Q: The target is a MIP18 family-like domain-containing protein from the Patescibacteria group.

Target sequence: MMTKQQVWDKLRKVIDPELKINIVDLGLVYKVTVGKKIHILMTLTSPGCPLAGMFEALVKHALKQLPRIDVDRDVQIELTFDPPWTSDMMSEAAKAELGF

Starting antibody Fv, numbered sequentially along each chain: VH: EVQLQQSGPELVQPGASVKISCKTSGYDFTYDSMHWVKQSHGKSLEWIGGIITIYDRISYKQSFKDKATLTVDKSSSTAYMELNSLTSEDSAVYYCATDLSDYWGQGTLVTVSA VL: DILLTQSPAILSVSPGERVSFSCRASQSVSNFLHWFQQRINGSPRLLIEYASESASGIPSRFSGSGSGTDFTLTINSVESEDIADYYCQQDLFTPYTFGSGTKLEIK

Modelled complex:
């Protein structure tokens, strides 16, 4: 049985290729549920981002490192833009890194 | 064993404030969210708001934005909800719940006397 | 706000019967629809999450189906301990909302 902590730790390894900051510190992960499946609700910094499919692949790739998981069957990733992301959602470390 | 233990019932006068506690044990509080729900007698459940603990991000239903204040004390693994300017419309049972899902407190009855 | 409409308001069935609870959302909530049981004087208890996934420790007689706007909770053989109110809840859009509930009575 994997824990929310194990999932969050793997999500911290997913790097936004443009900003070079992990998606957790960017505040892009809105909810993680660990039950029969792993459910991840997340957003992007821009609703028009053409890289949405790339983030799903990066997240699934990071989660493959968890034991006894089939990421294509056991993981649901949902994108939302409610609420819209703002830079205030970033961690203090991420804000400092990006000059905020 | 995961437990959410809420503070006891409150009988208060109109205009007063009350602060309800929700002490958690048996899980890592920092990787969860804490939500508060109102249930008036004989009625359905109404979401008040929640805190995503890893981000310290608070959200409220608009109708509760000036009524409720949500806080957490990570060192004691306790969540709080303060209700201000109480009226008879605020008489209800209030629940805390992790992720609005698996674990719920036992409920706190708040009664606002006429 | 997403309105969740539950029907009927009251179900009255005999032990052993199959019963279904309906929940309709005013707009799509994908599969972010969850079912709760609340017995008299009790706290809500999660039965089904994400439309069809049983929560831990829930008897197999409970199942859920649907997506988008139309959802169903089913008890395939009702037992006396199932006397309760049943609520659907969505958490895709804020404010999160609950349905008005369906009361299950056993004849």
């Amino acid at each position: 049985m994997m824990t929310k902590q194990q999932v969050w730790d793997k999500l911290r390894k997913v790097i936004d290729p443009e900003l070079k900051i992990n998606i957790v510190d960017l505040g892009l992960v809105y909810k993680v549920t660990v039950g029969k499946k792993i459910h991840i609700l997340m957003t992007l910094t821009s609703p028009g981002c053409p890289l949405a499919g790339m983030f799903e692949a990066l997240v699934k790739h990071a989660l493959k490192q968890l034991p006894r998981i089939d990421v294509d069957r056991d993981v649901q990733i949902e994108l939302t833009f409610d609420p819209p992301w703002t830079s205030d959602m970033m961690s203090e470390a991420a804000k400092a890194e990006l000059g905020f | 064993e995961v437990q959410l233990q809420q503070s006891g019932p409150e009988l208060v006068q109109p205009g007063a404030s009350v602060k309800i506690s929700c002490k958690t044990s048996g899980y890592d509080f920092t990787y969860d969210s804490m939500h508060w729900v109102k249930q008036s007698h004989g009625k359905s459940l109404e979401w008040i708001g929640g805190i995503i603990t890893i981000y310290d991000r608070i959200s409220y239903k608009q109708s509760f934005k000036d009524k409720a204040t949500l806080t957490v004390d990570k060192s004691s693994s306790t969540a709080y909800m303060e209700l201000n300017s109480l009226t008879s419309e605020d008489s209800a049972v209030y629940y805390c719940a992790t992720d609005l899902s698996d674990y719920w407190g036992q409920g706190t009855l708040v009664t606002v006397s006429a | 706000d997403i309105l969740l409409t539950q029907s009927p308001a009251i179900l009255s069935v005999s032990p052993g019967e199959r019963v279904s609870f309906s929940c309709r959302a005013s707009q799509s909530v994908s599969n972010f629809l969850h079912w709760f049981q609340q017995r008299i004087n009790g706290s809500p208890r999660l039965l089904i999450e994400y439309a069809s996934e049983s929560a831990s420790g829930i008897p197999s007689r409970f199942s859920g189906s649907g997506s988008g706007t139309d959802f169903t909770l089913t008890i395939n053989s009702v037992e006396s301990e199932d006397i309760a109110d049943y609520y659907c809840q969505q958490d895709l859009f804020t404010p999160y909302t609950f349905g008005s509930g369906t009361k299950l009575e056993i004849k």

A: The structures and every shift in binding described here are computed, and none is confirmed by measurement.

Q: What does light S54E + D91Y do? Light Ser54, in CDR-L2, grazes the target's Lys36, and light Asp91, in CDR-L3, forms a salt bridge with the target's Lys31.

A: Predicted affinity decreases, so the starting design remains the incumbent. Light Glu54 gains a salt bridge to Lys36, while light Tyr91 merely rests against Lys31. The charge pair on the target's strand may be worth more than the new one on its loop.

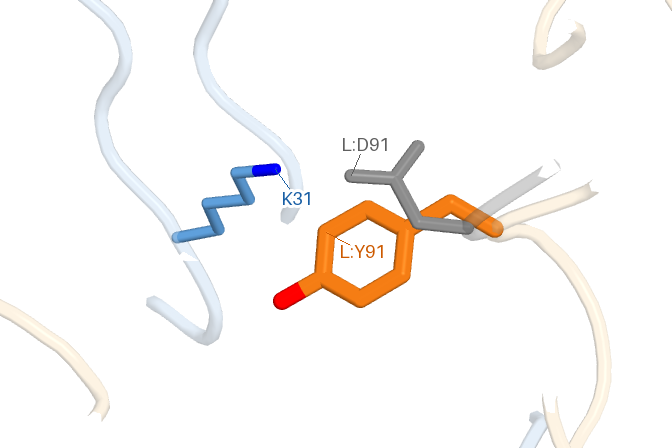
Light D91Y is shown beside the target's Lys31, with the old side chain gray, the new one orange and target residues blue. Throughout, dashed lines are the polar contacts of just the one model drawn; only those that persist from model to model count as bonds in the text.

Q: And heavy Y31N with light N31H + T94H? Heavy Tyr31, in CDR-H1, lies against the target's helical Gln5 and Trp8. Light Asn31, in CDR-L1, hydrogen-bonds to the target's Gln76, and light Thr94 skims its Asp82.

A: The combination is computed to be highly unfavorable and is dropped. No reliable complex emerges. Losing the aromatic contact with Trp8 could matter, but any of the changes might be responsible.

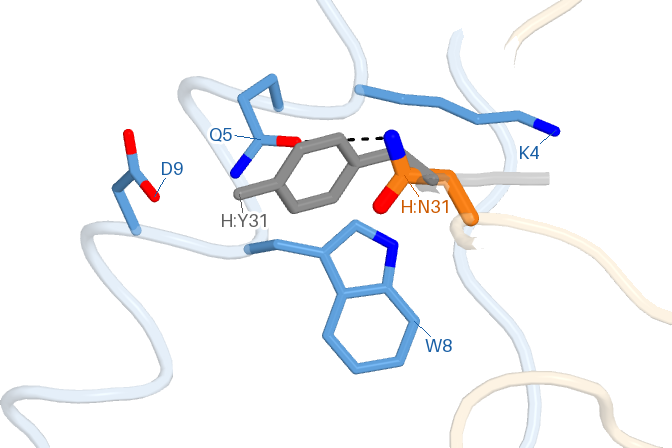
Heavy Y31N is shown near the target's Lys4, Gln5, Trp8 and Asp9.

Q: What about light Y50T + E53D, in CDR-L2? Light Tyr50 hydrogen-bonds to the target's Thr33 and presses on Thr33 and His39. Light Glu53 contacts the target's Lys37 and hydrogen-bonds to His39.

A: Predicted affinity decreases sharply, and the incumbent stays. The binder's placement becomes uncertain. Both replacements are shorter and may fail to reach these strands, even though aspartate keeps the charge.

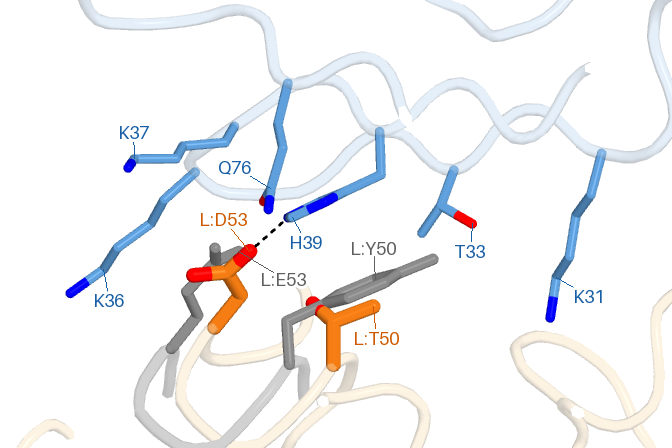
Light Y50T + E53D is shown with the target's Thr33, Lys37 and His39.

Q: How does light F93Y + T94I fare? Both sit in CDR-L3, where light Phe93 leans on the target's Asp82 and light Thr94 only brushes it.

A: The pair is predicted to be helpful and gives a new incumbent. Light Tyr93 keeps the Asp82 contact. Light Ile94 makes a backbone hydrogen bond to Asp82 and nestles against the target's Pro83. A nonpolar side chain plausibly suits the proline ring, though neither change is tested alone.

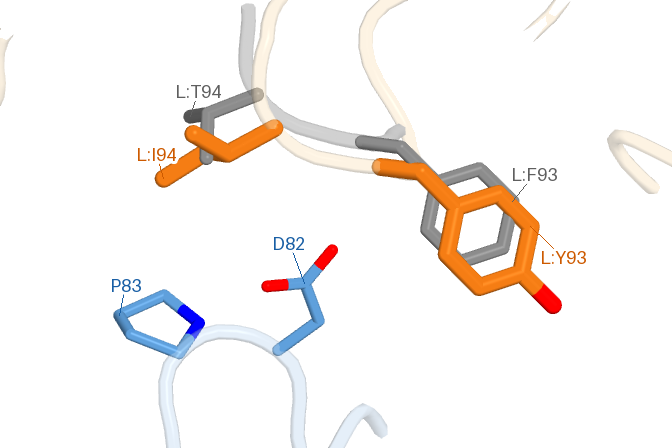
Light F93Y + T94I is shown beside the target's Asp82 and Pro83.

Q: What happens with light S54N, where the serine grazes the target's Lys36?

A: It is predicted to be harmless but brings no real gain, so serine stays. Asparagine makes equally faint contact, which suggests that this peripheral site accepts either small polar residue.

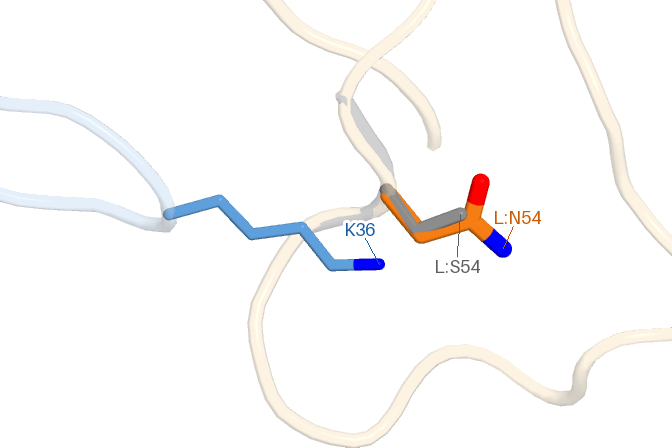
Light S54N is shown next to the target's Lys36.

Q: And light F32K + E53D? Light Phe32, in CDR-L1, covers the target's Leu41 and Glu78, while light Glu53 engages its Lys37 and His39.

A: This is computed to be strongly unfavorable and is discarded. No dependable binding geometry is found. Lysine could in principle pair with Glu78 but is a poor cover for leucine. The shortened acid also appears in step 3, so it is another suspect.

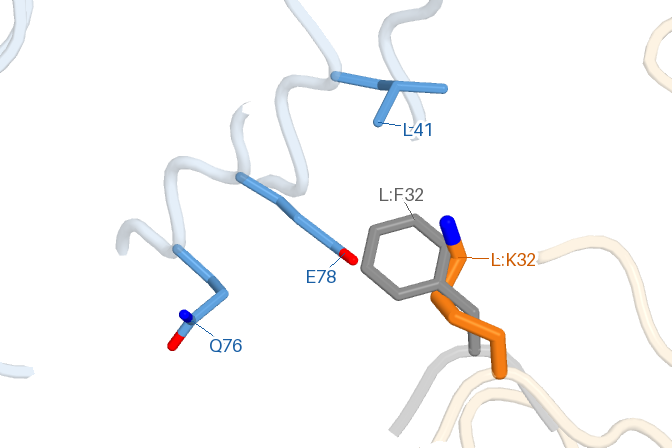
Light F32K is shown with the target's Leu41, Gln76 and Glu78.

Q: What of light F32V + S54L + I94T? Light Phe32 sits on the target's Leu41 and Glu78, light Ser54 skims its Lys36, and light Ile94 meets its Asp82 and Pro83.

A: Predicted affinity decreases, and the incumbent holds. Light Val32 reaches Glu78 but misses Leu41, light Leu54 stays marginal, and light Thr94 hydrogen-bonds to Asp82 but gives up Pro83. The lost nonpolar contacts probably outweigh new hydrogen bonds elsewhere, from heavy Asp99 to the target's Lys31 and light Ser30 to Glu78.

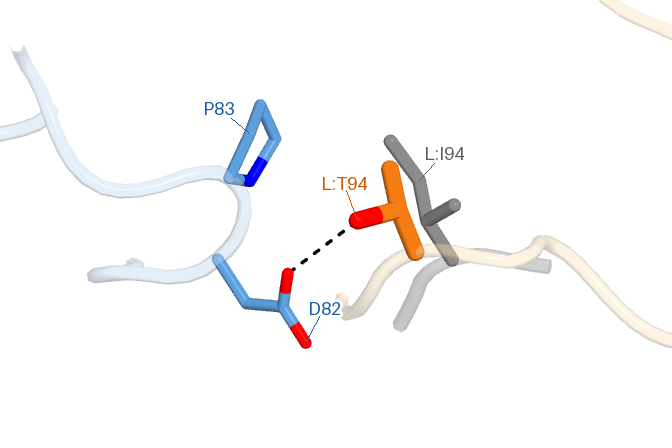
Light I94T is shown beside the target's Asp82 and Pro83.

Q: How about heavy D99I with light E53G? Heavy Asp99, in CDR-H3, forms a salt bridge with the target's Lys4, and light Glu53 contacts its Lys37 and His39.

A: Together they are predicted to be very harmful, and neither is kept. The complex cannot be modelled with confidence. Removing two acids that face a lysine-rich surface is a plausible cause.

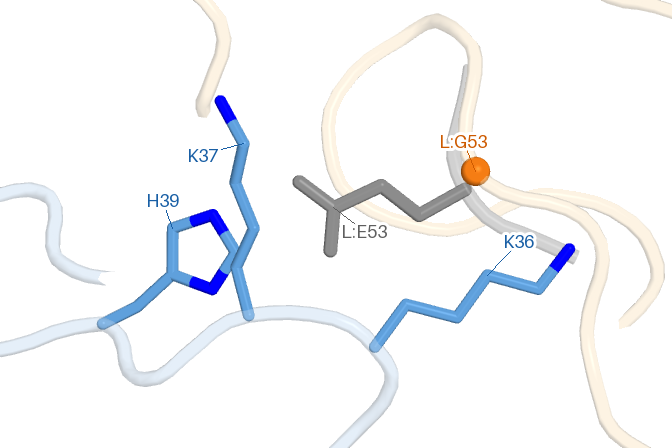
Light E53G is shown with the target's Lys36, Lys37 and His39.

Q: What does heavy Y55F with light F32E do? Heavy Tyr55, in CDR-H2, lies against the target's Val24, Gly27 and Val29 and hydrogen-bonds to the backbone of both valines. Light Phe32 covers the target's Leu41 and Glu78.

A: Predicted affinity decreases steeply, so the incumbent stands. Both new residues make only glancing contact, and heavy Arg57 loses its hydrogen bond to the Gly27 backbone. Phenylalanine lacks the hydroxyl that likely anchors the tyrosine, and light Glu32 may be repelled by Glu78.

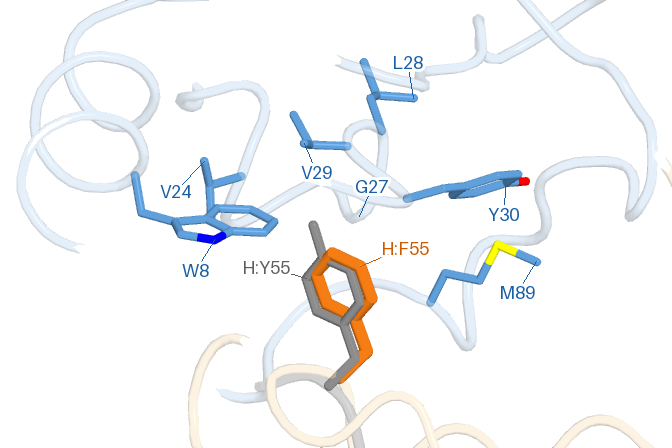
Heavy Y55F is shown among the target's Trp8, Val24, Gly27 and Val29.

Q: And heavy D99Y alone, replacing the aspartate paired with the target's Lys4?

A: It is computed to be highly unfavorable and is rejected. The ring contacts the target's Lys4, Lys31 and Val32, and heavy Asp102 takes up a salt bridge to Lys4. Even so, a small acid seems to suit the space between these lysines far better than a bulky neutral ring.

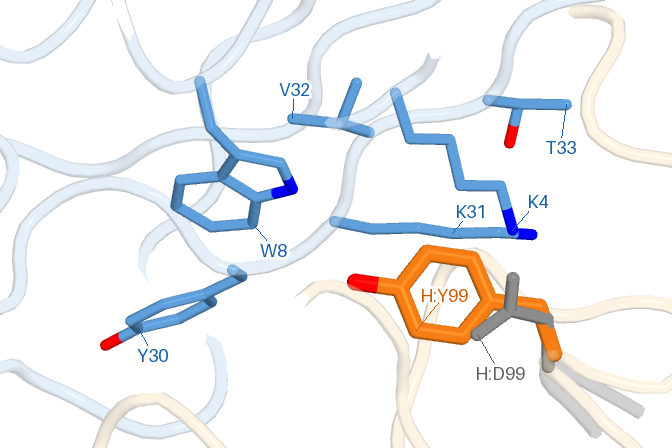
Heavy D99Y is shown with the target's Lys4, Lys31 and Val32.

Q: What about light S30G + F32L + E53P? Light Ser30 brushes the target's Gln76 and Glu78, light Phe32 covers its Leu41 and Glu78, and light Glu53 engages its Lys37 and His39.

A: The set is predicted to be harmful and is not adopted. Light Leu32 keeps both partners, but light Gly30 has no lasting contact and light Pro53 hardly reaches His39. Hydrogen bonds from light Asn31 to Gln76 and heavy Arg57 to the target's Gly27 also vanish. These polar losses probably outweigh new CDR-H2 packing on the target's Pro83 and Met89.

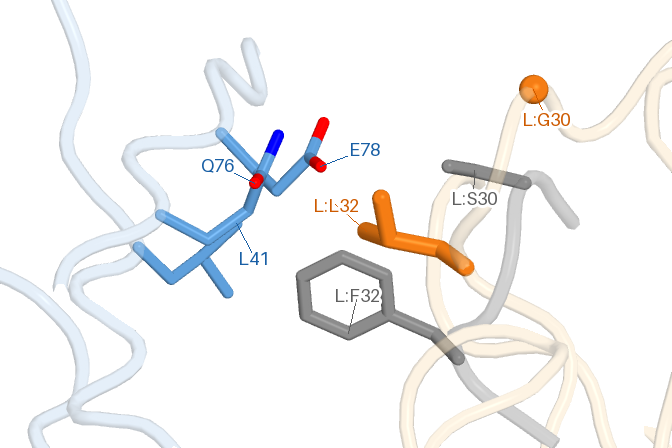
Light S30G + F32L is shown near the target's Leu41, Gln76 and Glu78.

Q: How does heavy R57F with light S30D fare? Heavy Arg57, in CDR-H2, hydrogen-bonds to the target's Gly27 backbone and lies along its Tyr30 and Met89. Light Ser30 skims the target's Gln76 and Glu78.

A: Predicted affinity decreases greatly, leaving the incumbent in place. Heavy Phe57 contacts the target's Pro83 and Met89 but cannot replace the hydrogen bond. Light Asp30 finds no steady partner, perhaps repelled by Glu78, and light Asn31 lets go of Gln76. Either change could account for the drop.

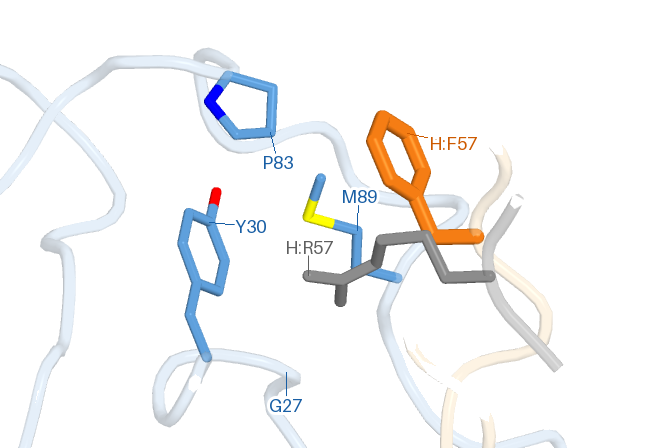
Heavy R57F is shown with the target's Gly27, Tyr30, Pro83 and Met89.

Q: And light F32Y, at the ring covering the target's Leu41 and Glu78?

A: Predicted affinity increases, and this becomes the incumbent. Tyrosine keeps both contacts, and light Ser30 gains a hydrogen bond to Glu78. That bond also appears in steps 7 and 9, so it is not sufficient by itself. A ring that covers leucine while offering a polar edge may suit this mixed patch.

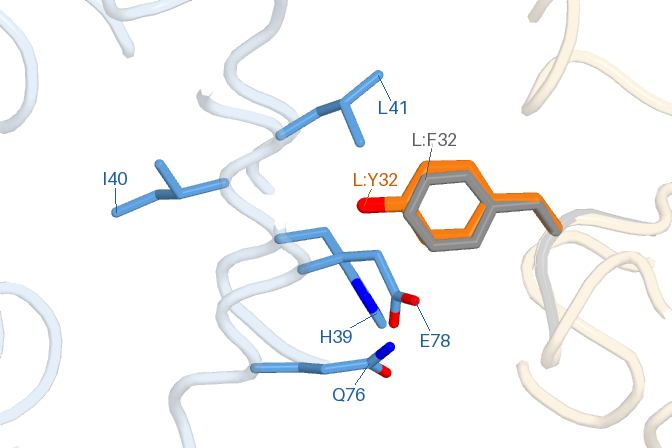
Light F32Y is shown with the target's Leu41, Gln76 and Glu78.

Q: What does light E53Y do? The glutamate now touches the target's Lys36, Lys37 and His39, hydrogen-bonding to the histidine.

A: It is predicted to be very harmful, so glutamate stays. Tyrosine contacts both lysines and hydrogen-bonds to Lys37, but loses His39. Losing that bond and the negative charge probably matters. Since the proline design in step 11 suffers less, bulk may add to the cost.

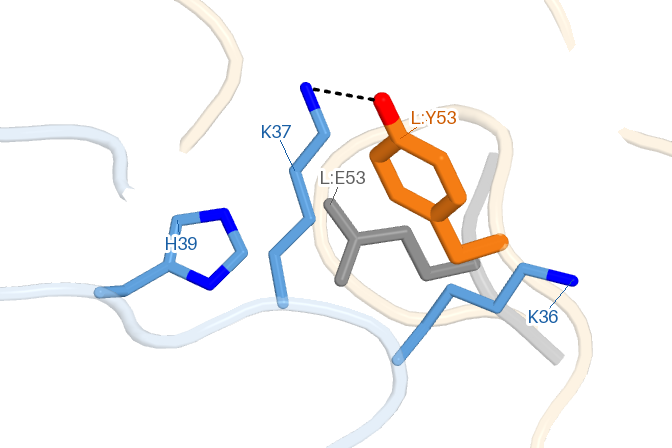
Light E53Y is shown beside the target's Lys36, Lys37 and His39.

Q: What about heavy Y55F + R57Y with light L92S? Heavy Tyr55 contacts the target's Trp8 and Gly27 and bonds to its Val24 and Val29 backbone. Heavy Arg57 engages the target's Gly27, Tyr30 and Met89. Light Leu92 lightly touches the target's Leu41, Glu78, Thr80 and Asp82.

A: The combination is computed to be strongly unfavorable and is set aside. No trustworthy arrangement emerges. Disrupting CDR-H2's hydrogen bonds to the target's backbone is a likely cause, though the serine may contribute.

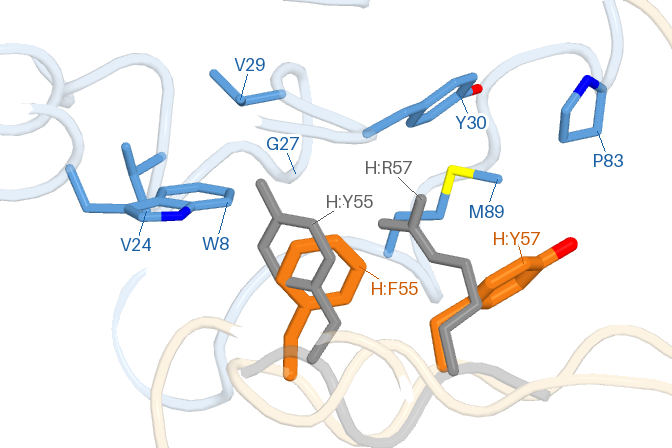
Heavy Y55F + R57Y is shown with the target's Val24, Gly27, Val29, Tyr30 and Met89.

Q: And heavy L100V with light A55V + Y96E? These sit in CDR-H3, CDR-L2 and CDR-L3 respectively, and none of the old residues touches the target consistently.

A: This is computed to be favorable, and all three changes enter the incumbent. Heavy Val100 settles against the target's Thr33 as light Tyr50 loses its packing there, while light Val55 remains out of contact. Light Glu96 and heavy Asp99 both form salt bridges with the target's Lys31. Surrounding that lysine with acids may explain the gain, but no change is isolated.

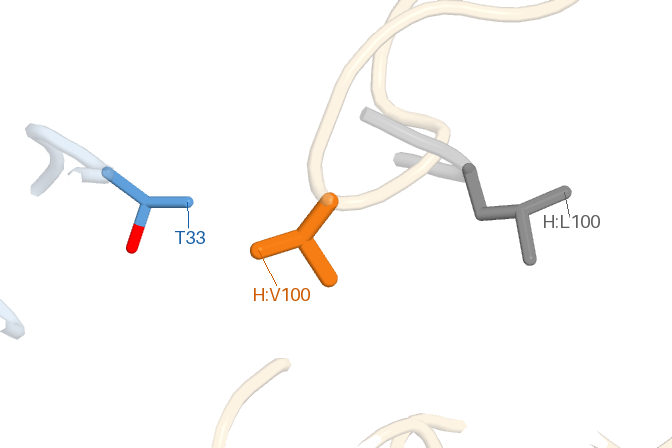
Heavy L100V is shown beside the target's Thr33, with the old binder laid onto the new pose.

Q: How does heavy Y55F with light Y32L + E49Y fare? Heavy Tyr55 contacts the target's Trp8, Val24, Gly27 and Val29. Light Tyr32 covers the target's Leu41 and Glu78, and light Glu49, in the framework, grazes its Gly35 and Lys36.

A: Predicted affinity decreases sharply, and the incumbent is retained. Heavy Phe55 still touches Trp8 and Val24 but makes no backbone hydrogen bonds, and heavy Ile54 slips off Trp8. Light Leu32 loses Leu41 this time, and light Tyr49 remains peripheral. The missing heavy Tyr55 hydroxyl is again a likely contributor.

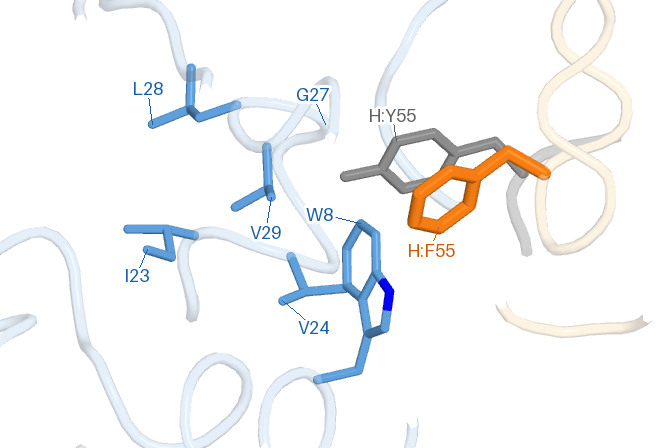
Heavy Y55F is shown with the target's Trp8, Val24, Gly27 and Val29.

Q: What of heavy Y55L with light N31V? Heavy Tyr55 lies by the target's Trp8 and bonds to its Val24 and Val29 backbone, and light Asn31 hydrogen-bonds to its Gln76.

A: The pair is predicted to be very harmful and is not kept. Heavy Leu55 retains only Trp8, light Val31 loses steady contact, and light Ile94 no longer bonds to the target's Asp82. Nonpolar side chains apparently cannot stand in for these hydrogen-bonding ones.

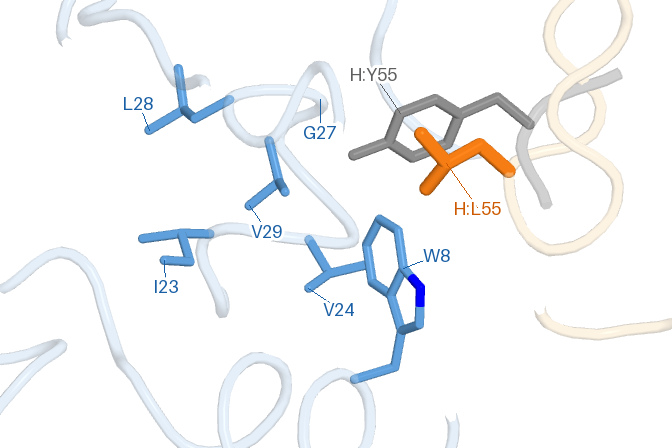
Heavy Y55L is shown with the target's Trp8, Val24, Gly27 and Val29.

Q: Which design is best overall?

A: The incumbent from step 16, carrying heavy L100V and light F32Y + A55V + F93Y + T94I + Y96E. Its predicted affinity is far above the starting design's, and its interface is modelled with confidence.

Final sequence: VH: EVQLQQSGPELVQPGASVKISCKTSGYDFTYDSMHWVKQSHGKSLEWIGGIITIYDRISYKQSFKDKATLTVDKSSSTAYMELNSLTSEDSAVYYCATDVSDYWGQGTLVTVSA VL: DILLTQSPAILSVSPGERVSFSCRASQSVSNYLHWFQQRINGSPRLLIEYASESVSGIPSRFSGSGSGTDFTLTINSVESEDIADYYCQQDLYIPETFGSGTKLEIK

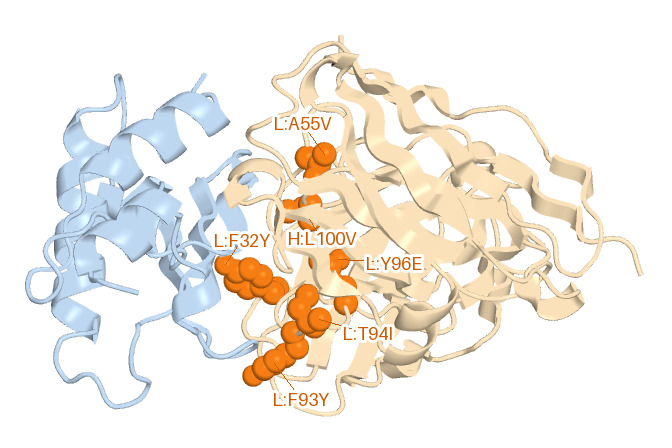
The whole final complex is shown with the target pale blue, the binder pale orange and side chains that differ from the start as orange spheres.

Q: What does this target want from a binder?

A: The predictions favor acids facing its basic residues: heavy Asp32 at Lys4, heavy Asp99 with light Asp91 and Glu96 around Lys31, and light Glu53 at Lys37 and His39. They favor tyrosines at heavy 31 against Trp8, heavy 55 at the Val24 and Val29 backbone, light 32 over Leu41 and Glu78, and light 50 by Thr33 and His39. Heavy Arg57 along Tyr30 and Met89, light Asn31 at Gln76, and light Tyr93 and Ile94 by Asp82 support these contacts.

The clearest things to avoid are bulky neutral rings at heavy 99 and light 53, each unfavorable in prediction on its own. With less certainty, because the changes come in groups, the predictions also disfavor removing the heavy Tyr55 hydroxyl, shrinking or charging light 32, shortening light Glu53, and placing acids beside the target's Glu78.